# Mutating a nanobody against an archaeal Like-Sm protein

The target is the core of a Like-Sm ribonucleoprotein from Thermoprotei: MARGQEKGKLNLENPLKYLRAAVDNVVLVRLKDGNEYVGKLVFTDNTMNLILDDCTELSPETGEPVAKYGRIMIRGSYVLFISLDYHKVMK

The starting binder is a 115-residue nanobody: QVQLVESGGGLVQAGGSLRLSCAASGFSGPPYIIAWYRQAPGKEREWVAAIITVIGEKKYADSVKGRFTISRDNAKNTVYLQMNSLKPEDTAVYYCYVDSSDDYWGQGTQVTVSA

The two are predicted to dock like this:
């Protein structure tokens, strides 16, 4: 909800706007292979390529934190979804 | 100085309950993941539960699903692990873990479940 609509509603007209608003915030990224990554979003582009800092990989089988990376790039074509902190991107 | 201090461990009979607390202080940035791990003598450290802070999503190891609940009180900078229906195999030292720009471990609290 980017423009002060009813509380709790998202404006879905421009979803890349919400992703760009999440830069410098923590995000969760689920890939099509089931792996999840949690880290600080530092870059995104129009094809949803992402660079994450301080990234932690979660096991697709157990959900367990299994590895930590300093900075990684994720190709947009592998992304299934990205979870954002709704309240931080809808200011 | 970053500190994680666990408390609430003890001796309990099988079927009983305990609530562990982890008080966090000295962090300069927000946590990304907050988790509990445990380690029984002679065994590898085992992940128990986590909160993904960005959306509040909670994840649990299969061995504890339905019995343990992780929660967080942001006002107190404290994370909890409510442990119900405890079994002797839950006996371990429980460690609080916080992942942010770096990762941090607490010193652990002993939980002992007697038959």
């Amino acid at each position: 909800m980017a423009r002060g609509q009813e509380k709790g509603k998202l404006n879905l007209e421009n979803p890349l706007k919400y992703l760009r608003a999440a830069v410098d915030n923590v995000v969760l990224v689920r890939l099509k292979d089931g792996n999840e990554y949690v880290g600080k979003l530092v870059f995104t582009d129009n094809t949803m390529n992402l660079i994450l800092d301080d990234c932690t990989e979660l096991s697709p089988e157990t959900g367990e934190p299994v590895a930590k990376y300093g900075r990684i790039m994720i190709r947009g074509s592998y992304v299934l979804f990205i979870s954002l902190d709704y309240h931080k991107v809808m200011k | 100085q970053v500190q994680l201090v666990e408390s609430g461990g003890g001796l309990v009979q099988a079927g009983g309950s305990l609530r562990l607390s982890c008080a966090a202080s000295g962090f300069s940035g927000p946590p990304y993941i907050i988790a509990w791990y445990r380690q029984a003598p002679g065994k590898e450290r085992e992940w128990v539960a986590a909160i993904i802070t960005v959306i509040g999503e909670k994840k649990y190891a299969d061995s504890v699903k339905g019995r343990f609940t992780i929660s967080r009180d942001n006002a107190k900078n404290t994370v909890y692990l409510q442990m119900n229906s405890l079994k002797p195999e839950d006996t371990a030292v429980y460690y609080c873990y916080v992942d942010s720009s770096d990762d941090y471990w607490g010193q652990g609290t002993q939980v002992t479940v007697s038959a």

The site spans target strand residues, including V26, L28, V38, T56, L58, K68 and S83, and adjoining loops, notably P60 to P65. The nanobody meets it with its CDR loops and framework residue W47. Numbering is sequential along each chain rather than by an antibody scheme, and residues belong to the binder unless marked as the target's.

Every structure and effect on binding here is computed, not measured. Each variant is built on and compared with the best design so far, called the reference.

## The CDR loops

How would you classify the joint effect on binding of I to N at position 55, D to L at 99 and S to P at 101?

Result: Greatly increased, by prediction, so this variant becomes the reference. I55 only grazes target S83, whereas the amide of N55 hydrogen-bonds to it. L99 gives up the aspartate's hydrogen bond to target T56 and salt bridge to target K68, and packs against T56 instead. P101 rests on target D54 and makes a backbone hydrogen bond to K68, where serine hardly reaches either. Closer fit may outweigh the lost charge pair, but no mutation can be credited alone.

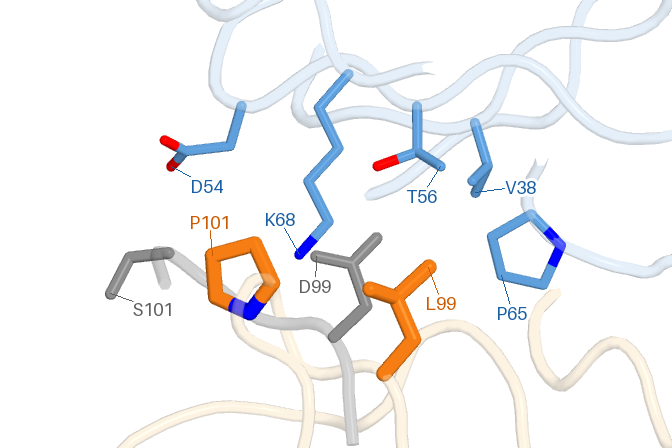
D to L at 99 and S to P at 101, with old side chains gray, new ones orange, and target V38, D54, T56, P65 and K68 blue. Each close-up shows one of several predicted models, with close polar atoms joined by dashes; the discussion ignores those that don't recur across predictions.

After I to V at position 33, K to Y at 59 and D to S at 103, does the binder bind more or less avidly?

Result: Far less avidly, the prediction suggests, and no reliable pose emerges. In the reference, I33 lies against target L58 and P65, while K59 and D103 form salt bridges with target E36 and K68. Removing both charges is a plausible cause.

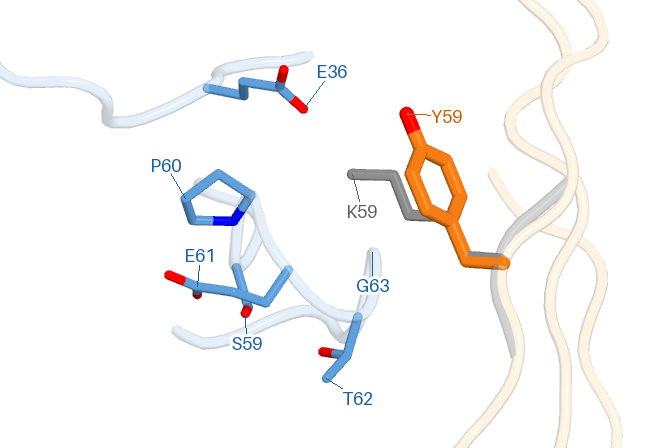
K to Y at 59, overlaid on the reference pose near target E36, P60 and T62.

Do N to V at position 55, L to S at 99 and D to G at 103 make the binder stickier?

Result: No, it is predicted to be much less sticky, with no dependable docking. Valine cannot hydrogen-bond to target S83, serine offers target T56 little to pack on, and glycine cannot pair with target K68. Any of these could matter.

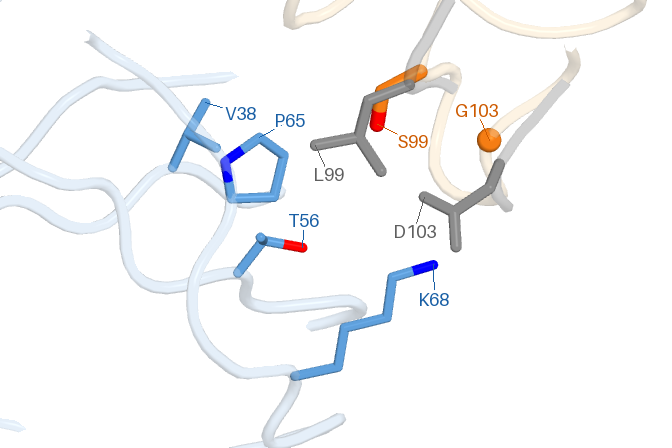
L to S at 99 and D to G at 103, overlaid on the reference pose near target T56 and K68.

## Position 54 in CDR2

Is V to H at position 54 harmful or helpful to the complex?

Result: Very harmful in the model, which cannot place the binder with confidence. V54 nestles against target V27, L28, L84 and D85. A larger, polar ring probably fits this mostly nonpolar patch poorly.

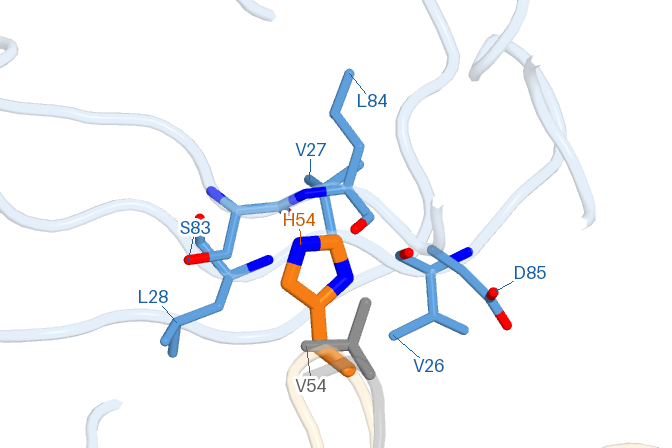
V to H at 54, overlaid on the reference pose among target V27, L28, L84 and D85.

What do V to A at position 54 and P to N at 101 do to affinity?

Result: They lower predicted affinity sharply and leave the pose uncertain. Alanine would fill less of the patch around target L28, and asparagine lacks the rigid ring that rests on target D54. Their shares cannot be separated.

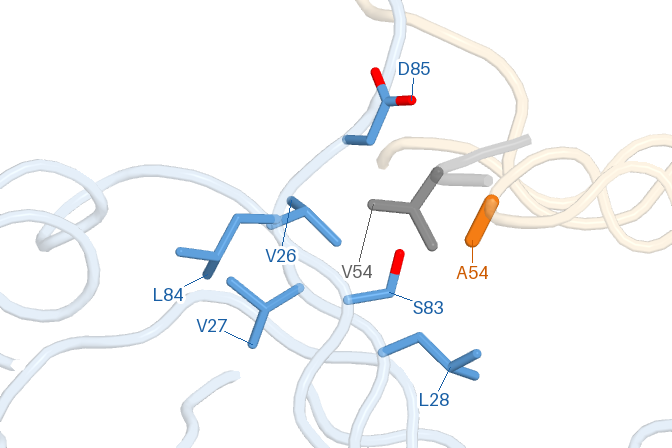
V to A at 54, beside target V27, L28, L84 and D85.

In which direction does V to R at position 54 shift affinity?

Result: Downward; affinity likely drops steeply, and no convincing complex forms. Target D85 might seem a partner for arginine, but a long, charged chain apparently cannot replace valine's compact fit against target V27, L28 and L84.

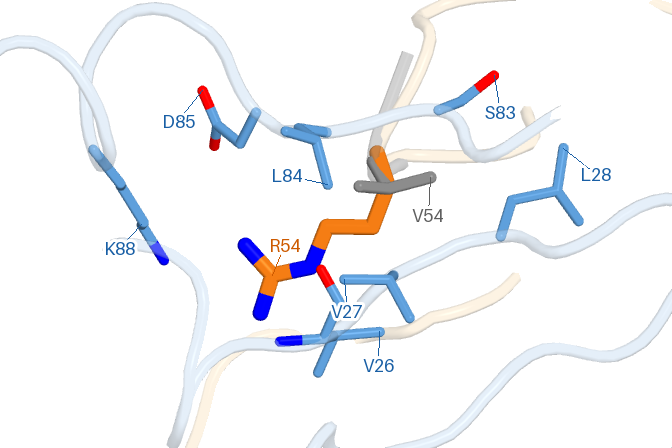
V to R at 54, overlaid on the reference pose near target L28, L84, D85 and K88.

## CDR1

Is binding increased, decreased or unchanged by P to I at position 31?

Result: Increased, as computed, and the variant is the new reference. Neither residue touches the target consistently. However, neighboring P30 now packs against target V26, while I33 loses target P65. Removing a proline may let the loop settle more favorably.

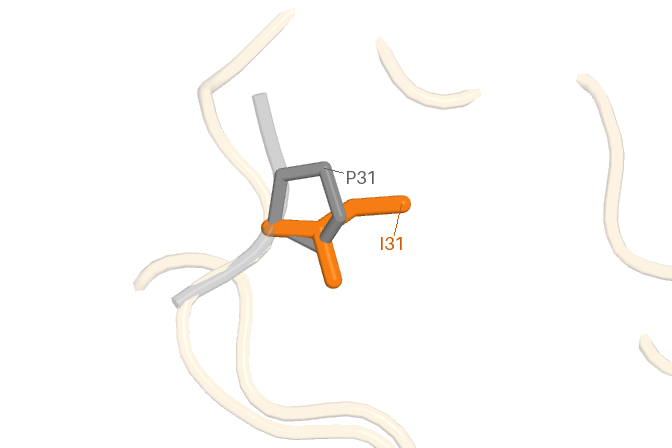
P to I at 31, with no target residue close enough to show.

After I to V at position 33 and I to L at 34, is binding more or less avid?

Result: More avid, the model suggests, and both mutations are carried forward. V33 keeps the contact with target L58, and position 34 stays off the interface. Y32 gains packing against target T56, so the benefit may come from repositioning this tyrosine.

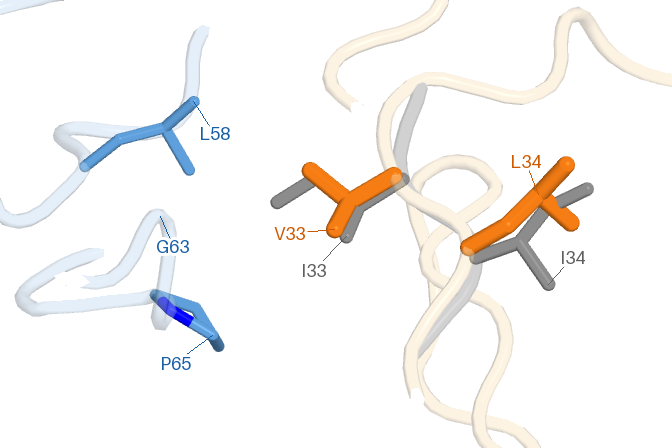
I to V at 33 and I to L at 34, near target L58, G63 and P65.

## Contacts across the site

Do L to H at position 99 and D to Y at 103 make the binder stickier?

Result: No, far less sticky by prediction, with no trustworthy pose. Histidine puts a polar ring where leucine meets target T56, and tyrosine removes the charge facing target K68. Added bulk does not appear to compensate.

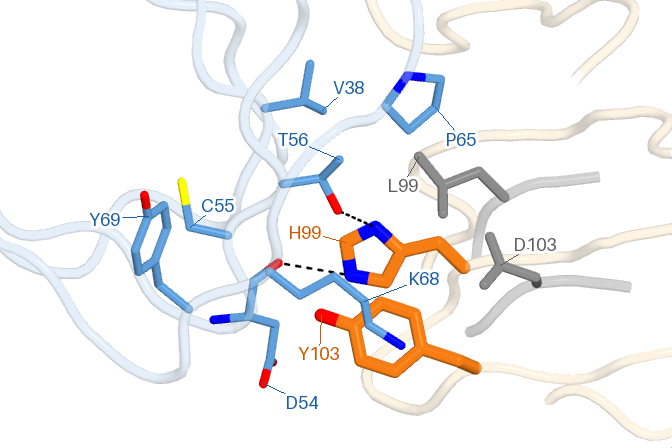
L to H at 99 and D to Y at 103, near target T56, P65 and K68.

Are G to S at position 29, I to P at 31 and N to V at 55 harmful or helpful?

Result: Very harmful to the modelled complex. Positions 29 and 31 make no lasting contact before or after, but with proline restored, P30 loses target V26. V55 only brushes target S83, without asparagine's hydrogen bond. V54 also leaves target L28, and K59 leaves target G63, although I52 gains target L58. Reversing the earlier gain at 31 and losing the hydrogen bond probably both contribute.

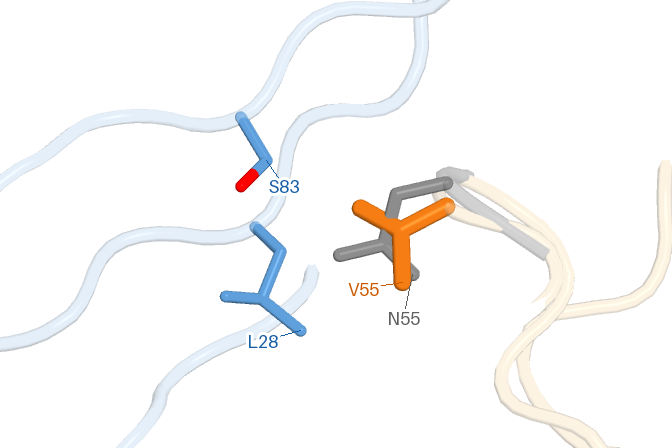
N to V at 55, beside target L28 and S83.

What does V to M at position 54 do to affinity?

Result: It lowers predicted affinity, though less drastically than histidine or arginine did. Methionine keeps valine's contacts with target V26, V27, L28, S83 and L84 and adds D85. Yet N55 loses its hold on S83, and Y32 loses target G39. The longer chain seems to displace its neighbors, so touching more of the target need not help.

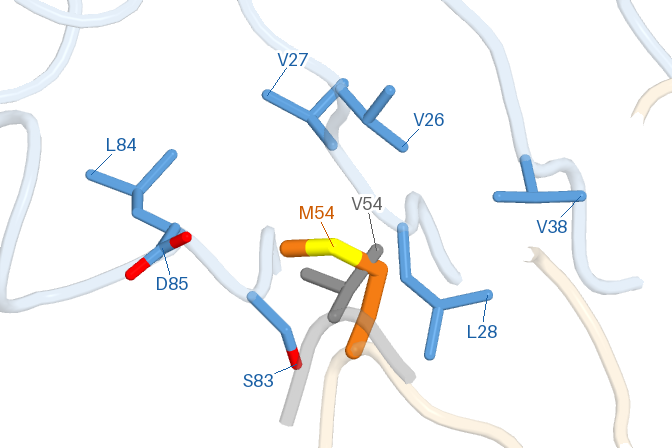
V to M at 54, among target V26, V27, L28, S83, L84 and D85.

Which way do N to V at position 55, P to S at 101 and D to G at 103 shift affinity?

Result: Downward; a large drop is expected, and the pose is unresolved. The variant gives up the side chain that hydrogen-bonds to target S83, the ring on target D54 and the charge paired with target K68. Both CDR2 and CDR3 probably lose their grip.

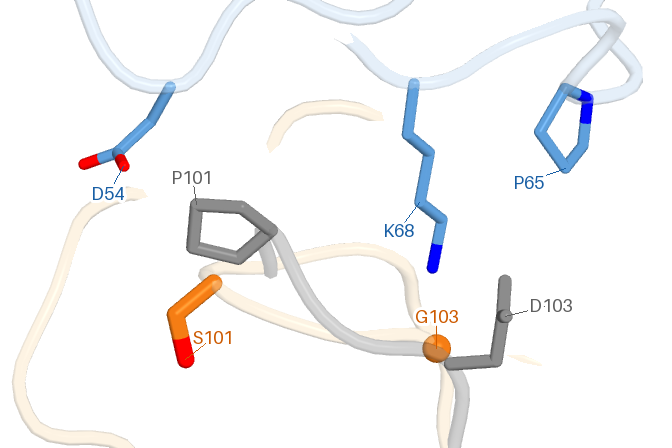
P to S at 101 and D to G at 103, overlaid on the reference pose near target D54, P65 and K68.

How would you classify the effect of I to E at position 52, Y to F at 97 and D to F at 103?

Result: Predicted binding is greatly decreased, with no clear docking. I52 only skims target L28, L58 and G63, but glutamate would bring charge into those nonpolar surroundings. F97 keeps a ring like the one that packs on target P65, while F103 cannot form the salt bridge to target K68. Positions 52 and 103 are the likelier causes.

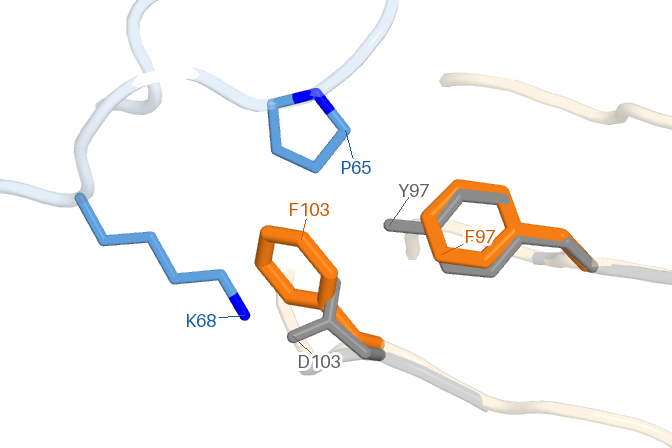
Y to F at 97 and D to F at 103, overlaid on the reference pose near target P65 and K68.

After Y to K at position 32, V to T at 54 and D to A at 103, does the binder hold on more or less avidly?

Result: Much less avidly, the computation suggests, and its placement is doubtful. Y32 covers target V26, V38, G39 and T56 and hydrogen-bonds to the backbone of target D54, a role lysine is unlikely to fill. Threonine adds polarity beside target L28, and alanine removes the charge facing target K68.

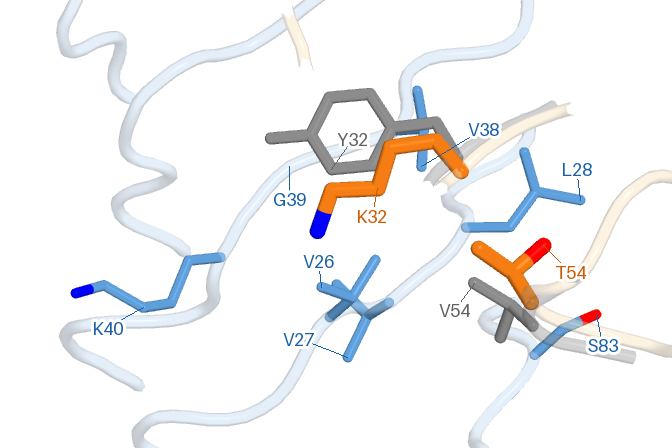
Y to K at 32 and V to T at 54, overlaid on the reference pose near target V26, L28, V38 and G39.

## Loop glycines

Does G to S at position 29, on its own, make the binder stickier?

Result: No, it is predicted to be about equally sticky, and the reference stays. Neither residue engages the target. This suggests that the earlier loss involving S29 owes more to the mutations at 31 and 55.

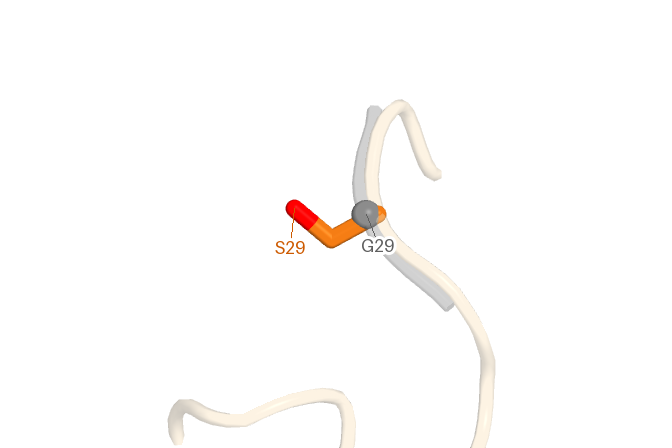
G to S at 29, with no target residue close enough to show.

Is G to D at position 56 harmful or helpful?

Result: Neither; it is roughly neutral in the model and is not kept. Although it follows V54 and N55, this position has no stable target contact with either residue, so the new charge presumably faces solvent.

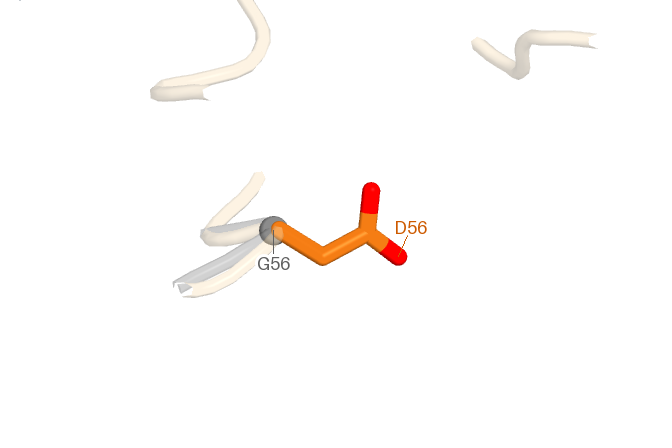
G to D at 56, with no target residue near enough to draw.

## Around target T56 and the P60 loop

What do K to R at position 59, L to M at 99 and D to V at 103 do to affinity?

Result: They lower computed affinity greatly. R59 trades lysine's packing on target T62 and G63 for a salt bridge to target E36, and hydrogen-bonds to the backbone of target S59 as well as P60. M99 reaches beyond target T56 to L58 and P65. V103 packs on target P65, while D102 takes over the salt bridge to target K68. Meanwhile, Y32 loses target G39 and T56, and V33 loses target L58. The new contacts may come at the cost of CDR1's fit.

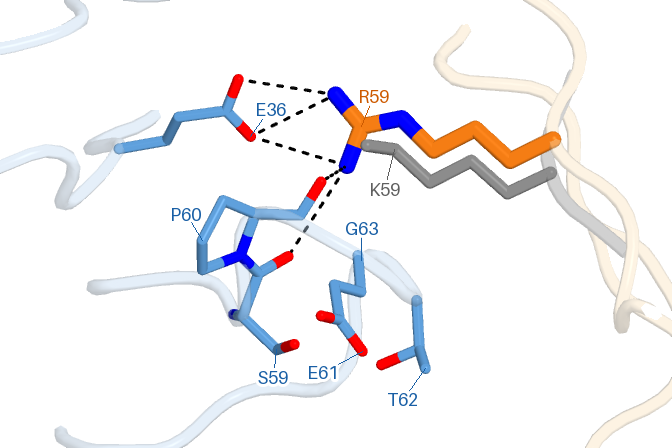
K to R at 59, near target E36, S59, P60, T62 and G63.

In which direction do Y to K at position 32, I to V at 52 and L to R at 99 shift affinity?

Result: Downward; affinity likely falls far, and no credible pose is found. Y32 and L99 both pack on target T56, and their replacements bring positive charge toward that patch and nearby target K68. This probably matters more than trimming the lightly engaged I52.

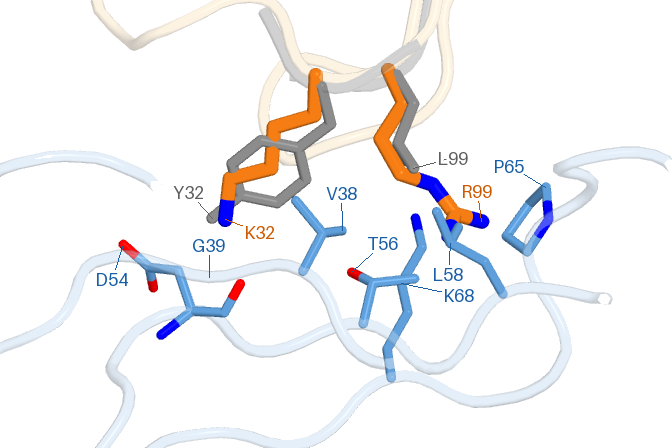
Y to K at 32 and L to R at 99, overlaid on the reference pose near target V38, T56 and K68.

## What the target wants

The best design carries I31, V33, L34, N55, L99 and P101. It is predicted to bind far better than the start, with a confidently modelled interface: QVQLVESGGGLVQAGGSLRLSCAASGFSGPIYVLAWYRQAPGKEREWVAAIITVNGEKKYADSVKGRFTISRDNAKNTVYLQMNSLKPEDTAVYYCYVLSPDDYWGQGTQVTVSA

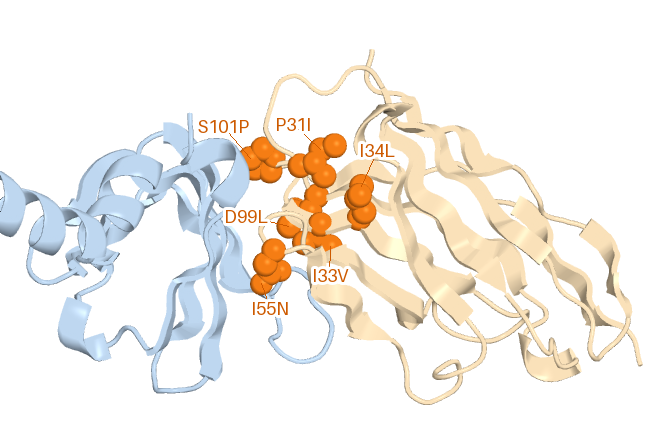
The final complex, with the target pale blue, the binder pale orange, and side chains that differ from the start as orange spheres.

The predictions favor close, largely nonpolar packing on the target's strands. The clearest preference is a compact valine at 54 against target V26 to L28, where histidine, arginine and methionine each hurt. Y32 supplies a broad aromatic face over target V38 and G39, L99 covers target T56, V33 meets target L58, and P101 rests on target D54. Isoleucine is favored over proline at 31, apparently through loop shape.

The favored polar contacts are N55 with target S83, D103 with target K68, and K59 with the backbone of target P60. Y37, W47 and Y97, of which only Y97 is varied, line the target loop from T62 to P65.

The predictions argue against bulk or charge at 54, positive charge at 32 or 99, and loss of the amide at 55 or the acid at 103. Apart from position 54, these warnings rest on combined mutations and are less certain. Positions 29 and 56 tolerate the substitutions tried, and extra contacts are not favored when neighboring residues lose theirs.